The target was a PD-(D/E)XK nuclease superfamily protein from Bacteroidales, with this sequence: MWRRKPRLSYIGKFVRELRSGDVDAFLTRLKAFFADFPYELKAKTECHYQVVFYLVFKLMGQFCDAKVRGAKGRADAVVKTKDYIYVFEFKLDGSVKDALRQIDEKGYLLPYEADGRELVKIGVSFSKEDRNLGCWEIV

The starting design was a 63-residue helical minibinder: NYGEYLRSLRENMKRALTILQAYAMTPDGFDKARRKIREEVKMEVVREAALDIVDVLEREARQ

In silico complex, binder last:
Amino acid sequence: MWRRKPRLSYIGKFVRELRSGDVDAFLTRLKAFFADFPYELKAKTECHYQVVFYLVFKLMGQFCDAKVRGAKGRADAVVKTKDYIYVFEFKLDGSVKDALRQIDEKGYLLPYEADGRELVKIGVSFSKEDRNLGCWEIV
Amino acid sequence: NYGEYLRSLRENMKRALTILQAYAMTPDGFDKARRKIREEVKMEVVREAALDIVDVLEREARQ
């Protein structure tokens, strides 16, 4: 009997993890994605990593409702799934606590207070020195 | 100025995204994606990021 095992791309795995509510698995995989870059890439400027972040979330947008914005030293993303609405705030060499505070101050979740889906806030640091994600906090 | 830089960055990112979505979502499109990125994405930082994404996607597809 012939059986083909499905193989999920990095993008497909990102979407599956967020659809299931497993934000820690998603961020762990995103960290591995950045680490899988060629050596020459790791020597590139901070702007390069913000572009990579932007493109990854935009590619996820083919499979789920994802909106992403970037600015110098930070980026934010809103991802909506069937059961969850996520707001990510990424800060270059910044504090996770400050990132979470900015989500609240910017009111990103105010339009969704009566939505019924679970609202999830994620503050993430990106380390310029490590050229990768640092730590994160899920609220 | 900084505003012109940001506008150029956004335009180049939109172009790169279009190419990635068209060609780099299946294994047989990776070479075409690279050619299109090199030809059409003028801003070096965006071009190099998009090429690196294709390389990562290709390595994952070969596992």
């Amino acid at each position: 009997m012939w059986r083909r095992k499905p193989r999920l791309s990095y993008i497909g795995k990102f979407v599956r993890e967020l659809r299931s509510g497993d934000v820690d698995a998603f961020l762990t995989r995103l960290k591995a994605f950045f680490a899988d870059f060629p050596y020459e890439l790791k020597a590139k400027t901070e702007c390069h990593y913000q572009v990579v972040f932007y493109l990854v979330f935009k590619l996820m947008g083919q499979f789920c409702d994802a909106k992403v914005r970037g600015a110098k030293g930070r980026a934010d993303a809103v991802v909506k799934t069937k059961d969850y609405i996520y707001v990510f705030e990424f800060k270059l060499d910044g504090s996770v606590k400050d990132a979470l505070r900015q989500i609240d101050e910017k009111g990103y979740l105010l339009p969704y207070e009566a939505d019924g889906r679970e609202l999830v806030k994620i503050g993430v640091s990106f380390s310029k020195e490590d050229r990768n994600l640092g730590c994160w906090e899920i609220v | 100025n900084y505003g012109e830089y940001l506008r150029s960055l956004r335009e180049n990112m939109k172009r790169a995204l279009t190419i990635l979505q068209a060609y780099a979502m299946t294994p047989d499109g990776f070479d075409k994606a690279r050619r299109k990125i090199r030809e059409e994405v003028k801003m070096e930082v965006v071009r190099e990021a998009a090429l690196d994404i294709v390389d990562v996607l290709e390595r994952e597809a070969r596992q």

The site was a mostly helical surface of the target, with a hydrophobic stretch formed by Val51, Val52, Tyr54, Leu55 and Leu59. Around it lay Tyr10, Phe33, Phe37 and Phe63, along with polar residues such as Asp36, Lys44 and His48. The binder met this surface mainly through its first and third helices. All structures and binding effects described here were computed, not measured.

The first candidate, V45W, was predicted to be deleterious. Val45, on the binder's third helix, had rested against the target's Cys47 and His48, and with tryptophan there the binder could not be placed reliably. The large indole probably did not fit a space that suited valine.

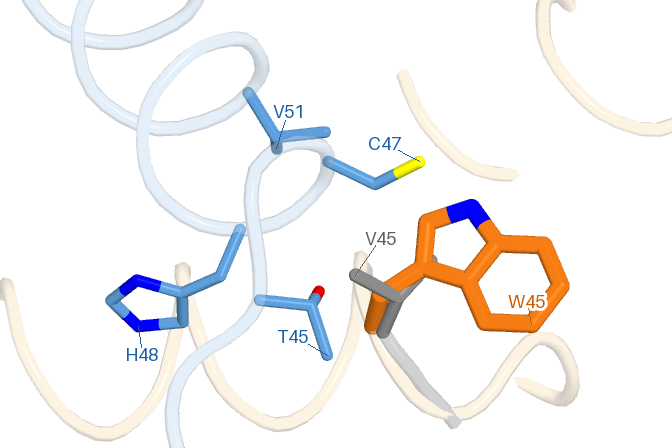
V45W beside target Thr45, Cys47, His48 and Val51, with the old side chain in gray, the new one in orange and the target's residues in blue. Each close-up shows one of several predicted models, with close polar atoms joined by dashes; the description keeps to bonds found in a majority of the models.

Computed binding also went down with A49K. Ala49, one turn further along, had touched the target's Val51, while the lysine variant yielded no dependable binding arrangement. A long, charged side chain was presumably hard to accommodate so close to a nonpolar surface.

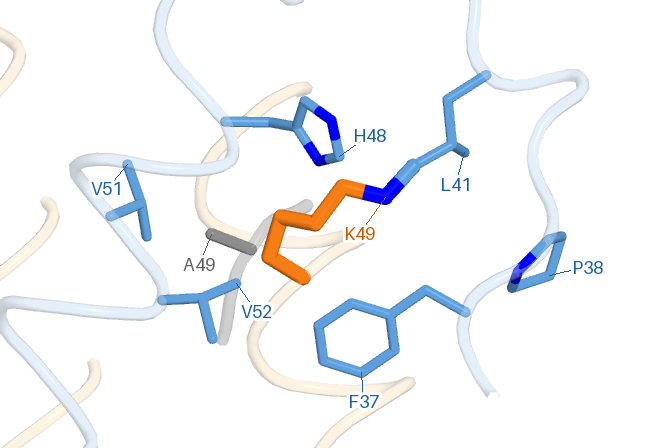
A49K among target Phe37, Pro38, Leu41, His48, Val51 and Val52.

The double swap Y2F/E60A was expected to enhance affinity greatly, and it became the current lead. Near the binder's N terminus, Tyr2 had only grazed the target's Lys72, and Phe2 made no lasting contact. On the third helix, Glu60 had formed a salt bridge with target Lys13 and a backbone hydrogen bond to Arg7, and had lain against Ser9 and Tyr10. Ala60 kept only the Tyr10 contact, but the binder's Met25 now reached target Ile11 and its Leu57 reached Tyr10. Closer hydrophobic packing may have outweighed the lost polar bonds, although neither swap was tested alone.

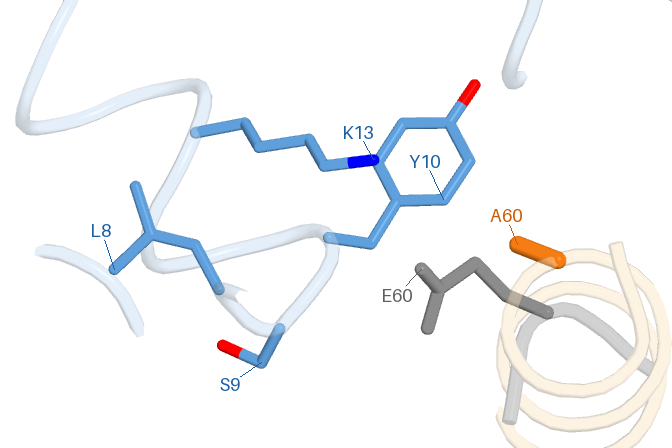
E60A near target Leu8, Ser9, Tyr10 and Lys13.

For Y5A, the predicted effect was negative. Tyr5, on the binder's first helix, had merely brushed the target's Cys47. Alanine made no persistent contact, and a salt bridge appeared between binder Arg59 and target Asp36. These small changes did not explain the result.

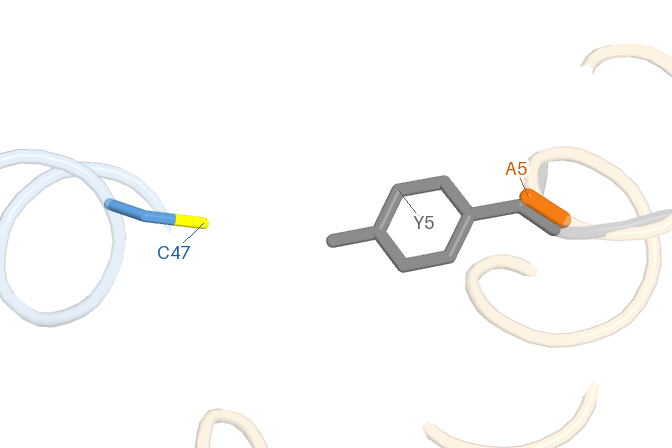
Y5A near target Cys47.

L20F sent computed binding down sharply. Leucine and phenylalanine at this first-helix position both lay against the target's Leu55 and Leu59, but with the ring in place the binder's Met25 lost target Ile11. The rigid aromatic group may have displaced its neighbors where leucine had fitted neatly.

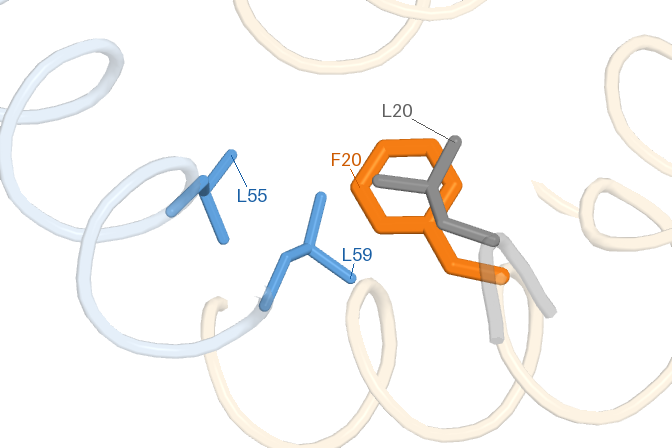
L20F against target Leu55 and Leu59.

K32R was predicted to be neutral, and the current lead was retained. Neither lysine nor arginine at this position on the binder's second helix engaged the target consistently. The swap also preserved the positive charge, so it presumably changed little that the target could sense.

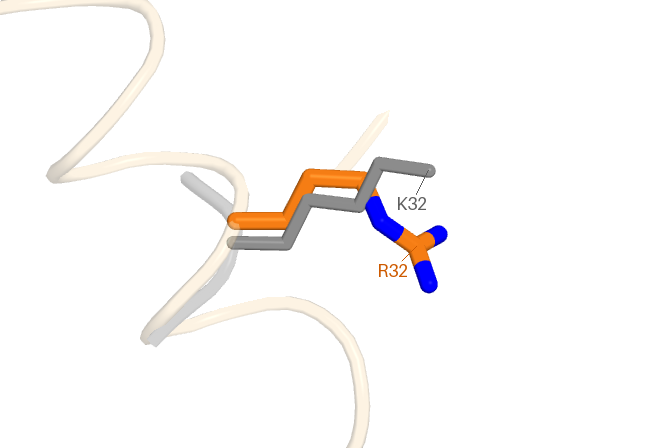
K32R, with no target residue close enough to be drawn.

The next candidate, D52F, was expected to reduce affinity. Asp52, on the binder's third helix, had touched target Phe37 while making a salt bridge with Lys44 and a hydrogen bond to His48. Phenylalanine exchanged both polar bonds for packing among target Phe34, Phe37 and Val52. Elsewhere, binder Glu48 met target His48, and target Asp36 gained a salt bridge with binder Arg59 but lost contact with binder Val56. The added nonpolar contact apparently did not repay the loss of the polar bonds.

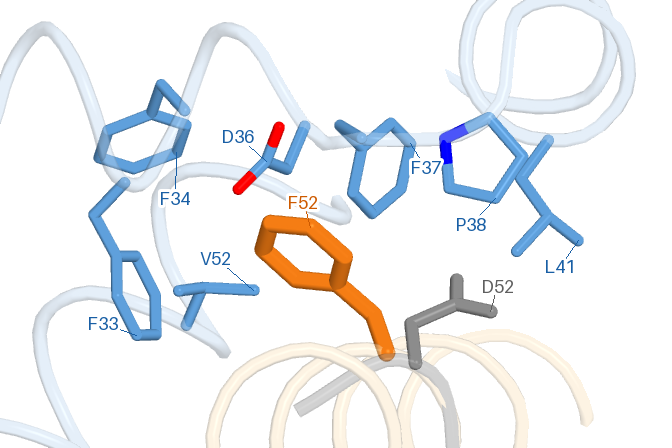
D52F among target Phe33, Phe34, Asp36, Phe37, Pro38, Leu41 and Val52.

A61T was predicted to be harmful. Ala61, near the end of the binder's third helix, had been in marginal contact with the target's Arg7, and threonine had no stable partner. The contacts offered little explanation, though β-branched threonine is generally less suited to a helix than alanine.

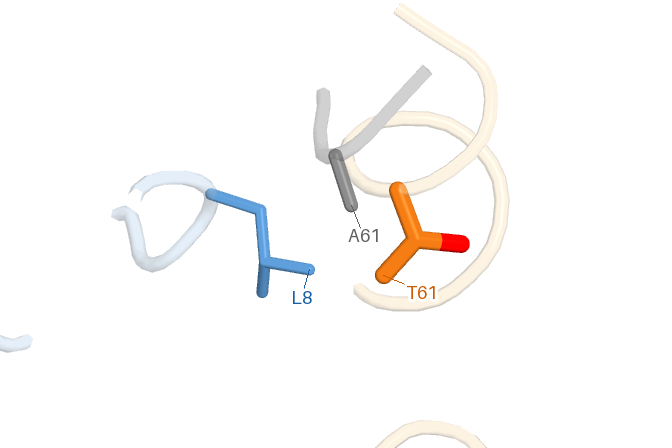
A61T near target Leu8.

With D52N, computed binding stayed about level, and the current lead stood. The binder's Asn52 gave up the salt bridge with target Lys44 but kept the Phe37 contact and the hydrogen bond to His48, while binder Leu9 picked up target Cys47. Set beside D52F, this suggested that compact size and hydrogen bonding mattered more here than negative charge.

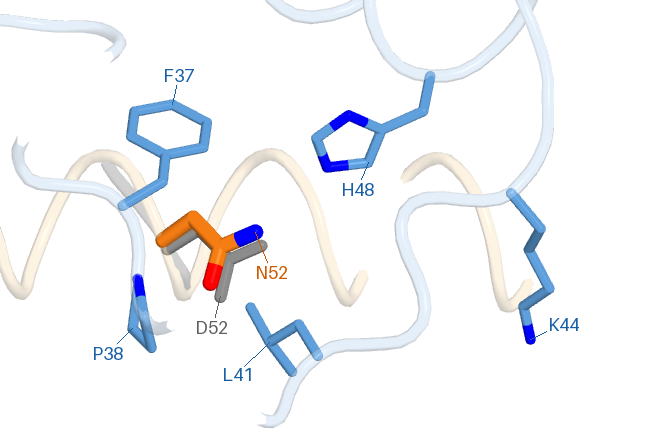
D52N beside target Phe37, Pro38, Leu41, Lys44 and His48.

M13Q was predicted to be beneficial, and it was carried forward in the current lead. Met13, on the binder's first helix, had lain against the target's Val51 and Tyr54, whereas glutamine touched only Tyr54. The contacts did not account for the gain. One possibility was that the position was partly exposed, so that an amide could stay hydrated while the carbons beneath it rested on the ring.

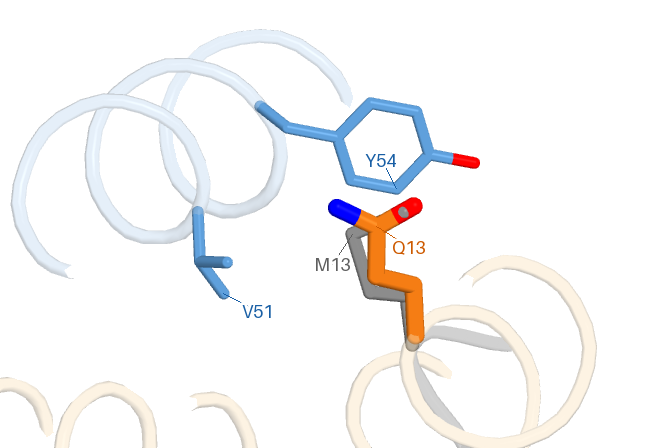
M13Q beside target Val51 and Tyr54.

The predicted effect of V46Y was strongly negative. Tyrosine at this third-helix position still touched the target's Val51, as valine had. However, binder Ala16 lost target Leu55, and binder Val45 lost target His48. The larger side chain seemed to prop the surfaces apart without finding a new partner.

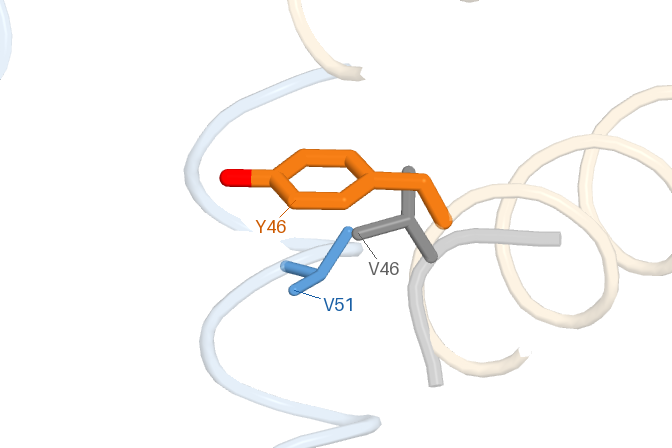
V46Y against target Val51.

Q21Y/E48M was expected to reduce affinity substantially. On the binder's first helix, Tyr21 kept the contact that Gln21 had made with target Gln62. On the third, Glu48 had only skimmed target His48, and methionine likewise skimmed Lys44 and His48. The larger changes lay elsewhere: target Leu55 gained binder Leu17 but lost Ala16 and Leu20, and target Ile11 lost binder Met25. The first helix may have shifted, but the effect could not be assigned to either swap.

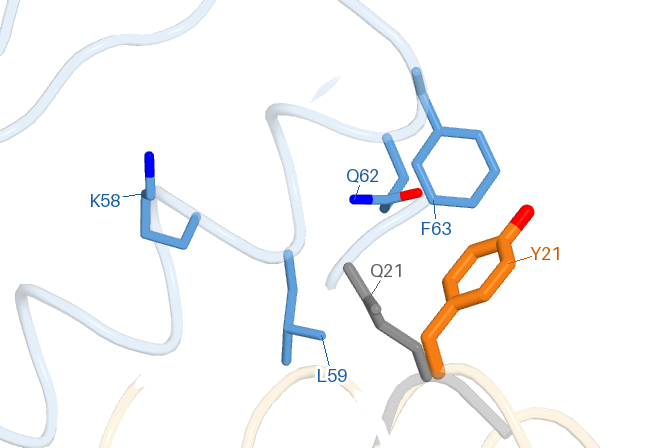
Q21Y near target Lys58, Leu59, Gln62 and Phe63.

Computed binding went up with L57F, which was added to the current lead. Leu57, on the binder's third helix, had reached only the target's Tyr10. Phenylalanine kept that contact and extended to Ile11, Phe33 and Leu59, and the neighboring binder Val56 also settled against Tyr10. The ring appeared to fill a hydrophobic pocket that leucine had left partly empty.

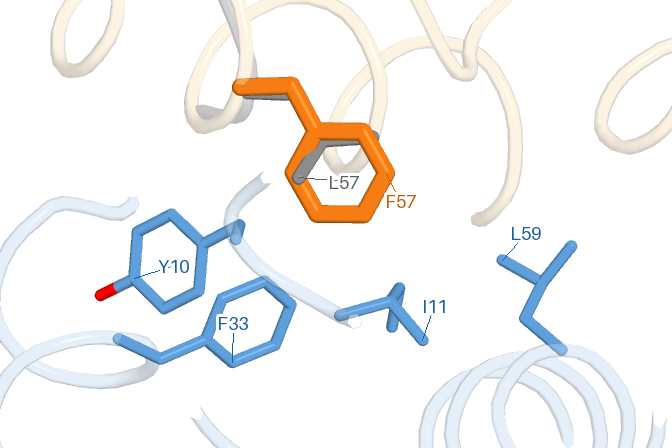
L57F among target Tyr10, Ile11, Phe33 and Leu59.

A49I was predicted to be highly deleterious. Isoleucine touched the target's His48 and Val52 as well as Val51, the partner of the binder's Ala49. Yet binder Asp52 lost its bonds to target Lys44 and His48, and binder Ala16 came away from target Leu55. Since lysine had also fared poorly here, the likely constraint was size, with alanine allowing the helix to sit close.

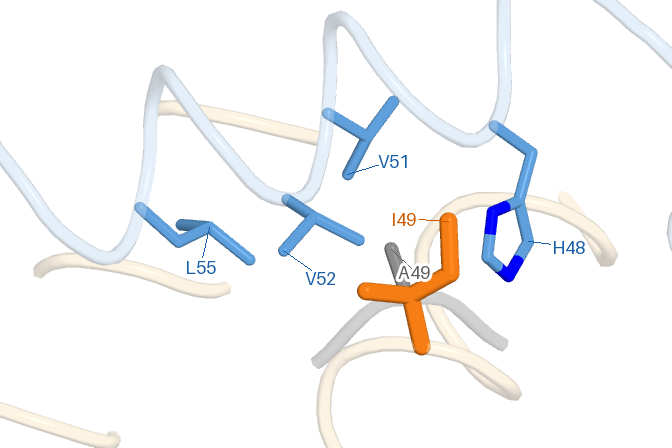
A49I against target His48, Val51, Val52 and Leu55.

V46L/D52K brought a steep drop in computed binding. The binder's Leu46 kept valine's contact with target Val51. Its Lys52 lay against target Asp36 and Phe37 and hydrogen-bonded to the Asp36 backbone, but lacked aspartate's links to Pro38, Lys44 and His48. Binder Ile53 gained target Phe33, while binder Ala16, Val45 and Ala49 lost target Leu55, Cys47 and Val51, respectively. Extra bulk at position 46 or a long, positive side chain at 52 could have unseated the binder, and the two were not separated.

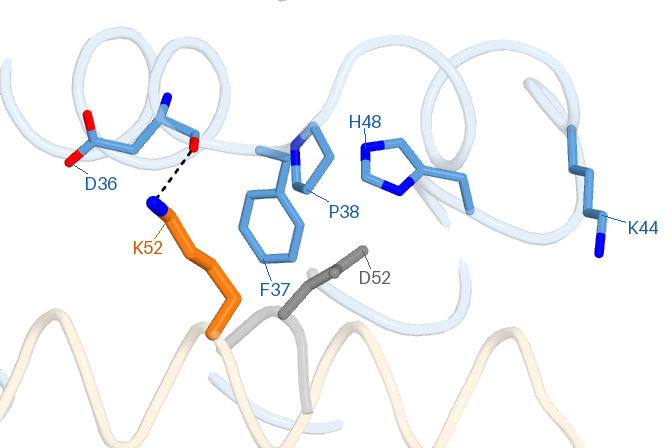
D52K near target Asp36, Phe37, Pro38, Lys44 and His48.

For Q13L/E48K, the predicted effect was negative. The binder's Leu13 added target Leu55 to glutamine's contact with Tyr54. Binder Glu48 had formed a salt bridge with target Lys42 in the current lead, and lysine instead placed a positive charge close to target Lys44. Binder Ala16 and Val46 also lost their hold on target Leu55 and Val51, respectively. Charge repulsion was a plausible cause, but the removal of the favorable glutamine could have contributed too.

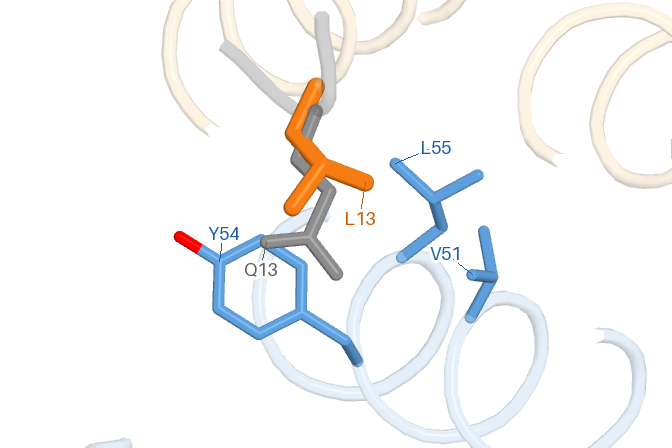
Q13L beside target Val51, Tyr54 and Leu55.

D52W was expected to reduce affinity markedly. The binder's Trp52 packed among target Phe37, Leu41, Tyr49 and Val52, at the cost of aspartate's bonds to Lys44 and His48. Binder Glu48 acquired a hydrogen bond to target His48, but binder Val56 lost target Tyr10. As with phenylalanine, a broad aromatic surface seemed a poor substitute for a small polar group.

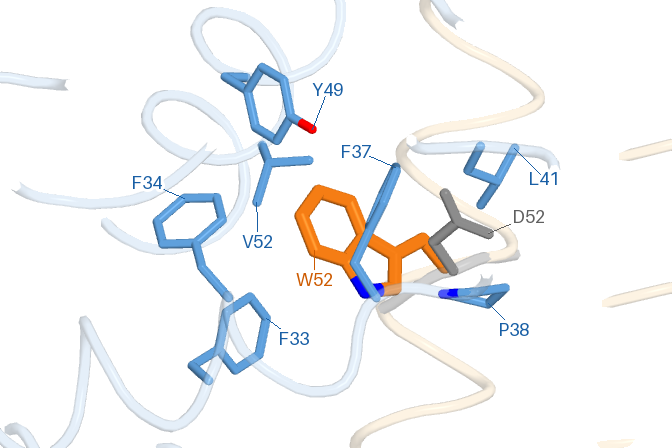
D52W among target Phe33, Phe34, Phe37, Pro38, Leu41, Tyr49 and Val52.

I53H was predicted to be very harmful. Ile53, in the middle of the binder's third helix, had nestled against the target's Val52 and Leu55, and the histidine variant had no trustworthy modelled position on the target. A polar ring was probably ill suited to this aliphatic patch.

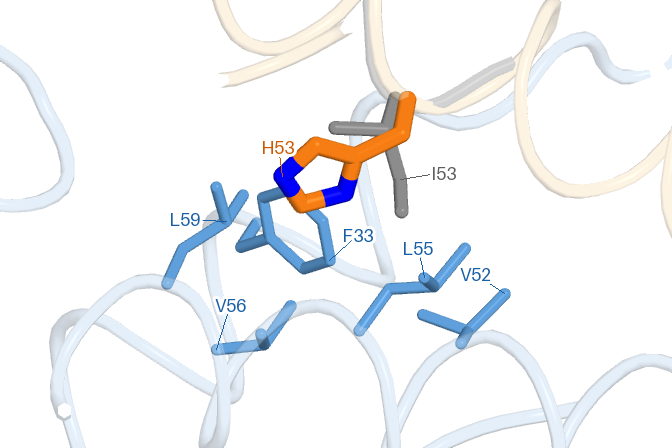
I53H, superimposed on the lead's pose, near target Phe33, Val52, Leu55, Val56 and Leu59.

The best design overall carried Y2F/M13Q/L57F/E60A. Its interface was modelled with confidence, and its computed binding was far above that of the start.

Its sequence was: NFGEYLRSLRENQKRALTILQAYAMTPDGFDKARRKIREEVKMEVVREAALDIVDVFERAARQ

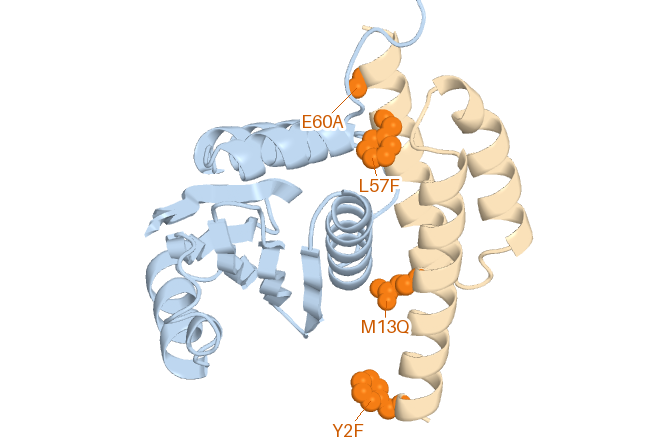
The whole final complex, with the target in pale blue, the binder in pale orange and the side chains that differ from the start as orange spheres.

For this target, the predictions favored a closely fitted hydrophobic core. The binder's Ala16, Leu17, Leu20 and Ile53 covered the target's Val52, Leu55 and Leu59, while its Val45, Val46 and Ala49 lay along target Cys47, His48 and Val51. Small or medium aliphatic side chains suited this core. The one place shown to reward extra bulk was binder position 57, where phenylalanine joined Met25, Val56 and Ala60 around the target's Tyr10, Ile11 and Phe33. Alanine at 60 was favored only as tested, together with Phe2.

Around the core, the predictions favored glutamine at binder position 13 and a compact hydrogen-bonding residue, aspartate or asparagine, at 52 facing target His48. Glutamate at binder position 48 complemented the target's nearby lysines, although it was never changed alone. The swaps to avoid, on this computed evidence, were aromatic rings at binder positions 20, 45, 46 and 52, larger side chains at 49, a polar ring at 53 and probably positive charge near target Lys44. Binder Tyr5 and Ala61 were also better left in place, despite their slight contact with the target.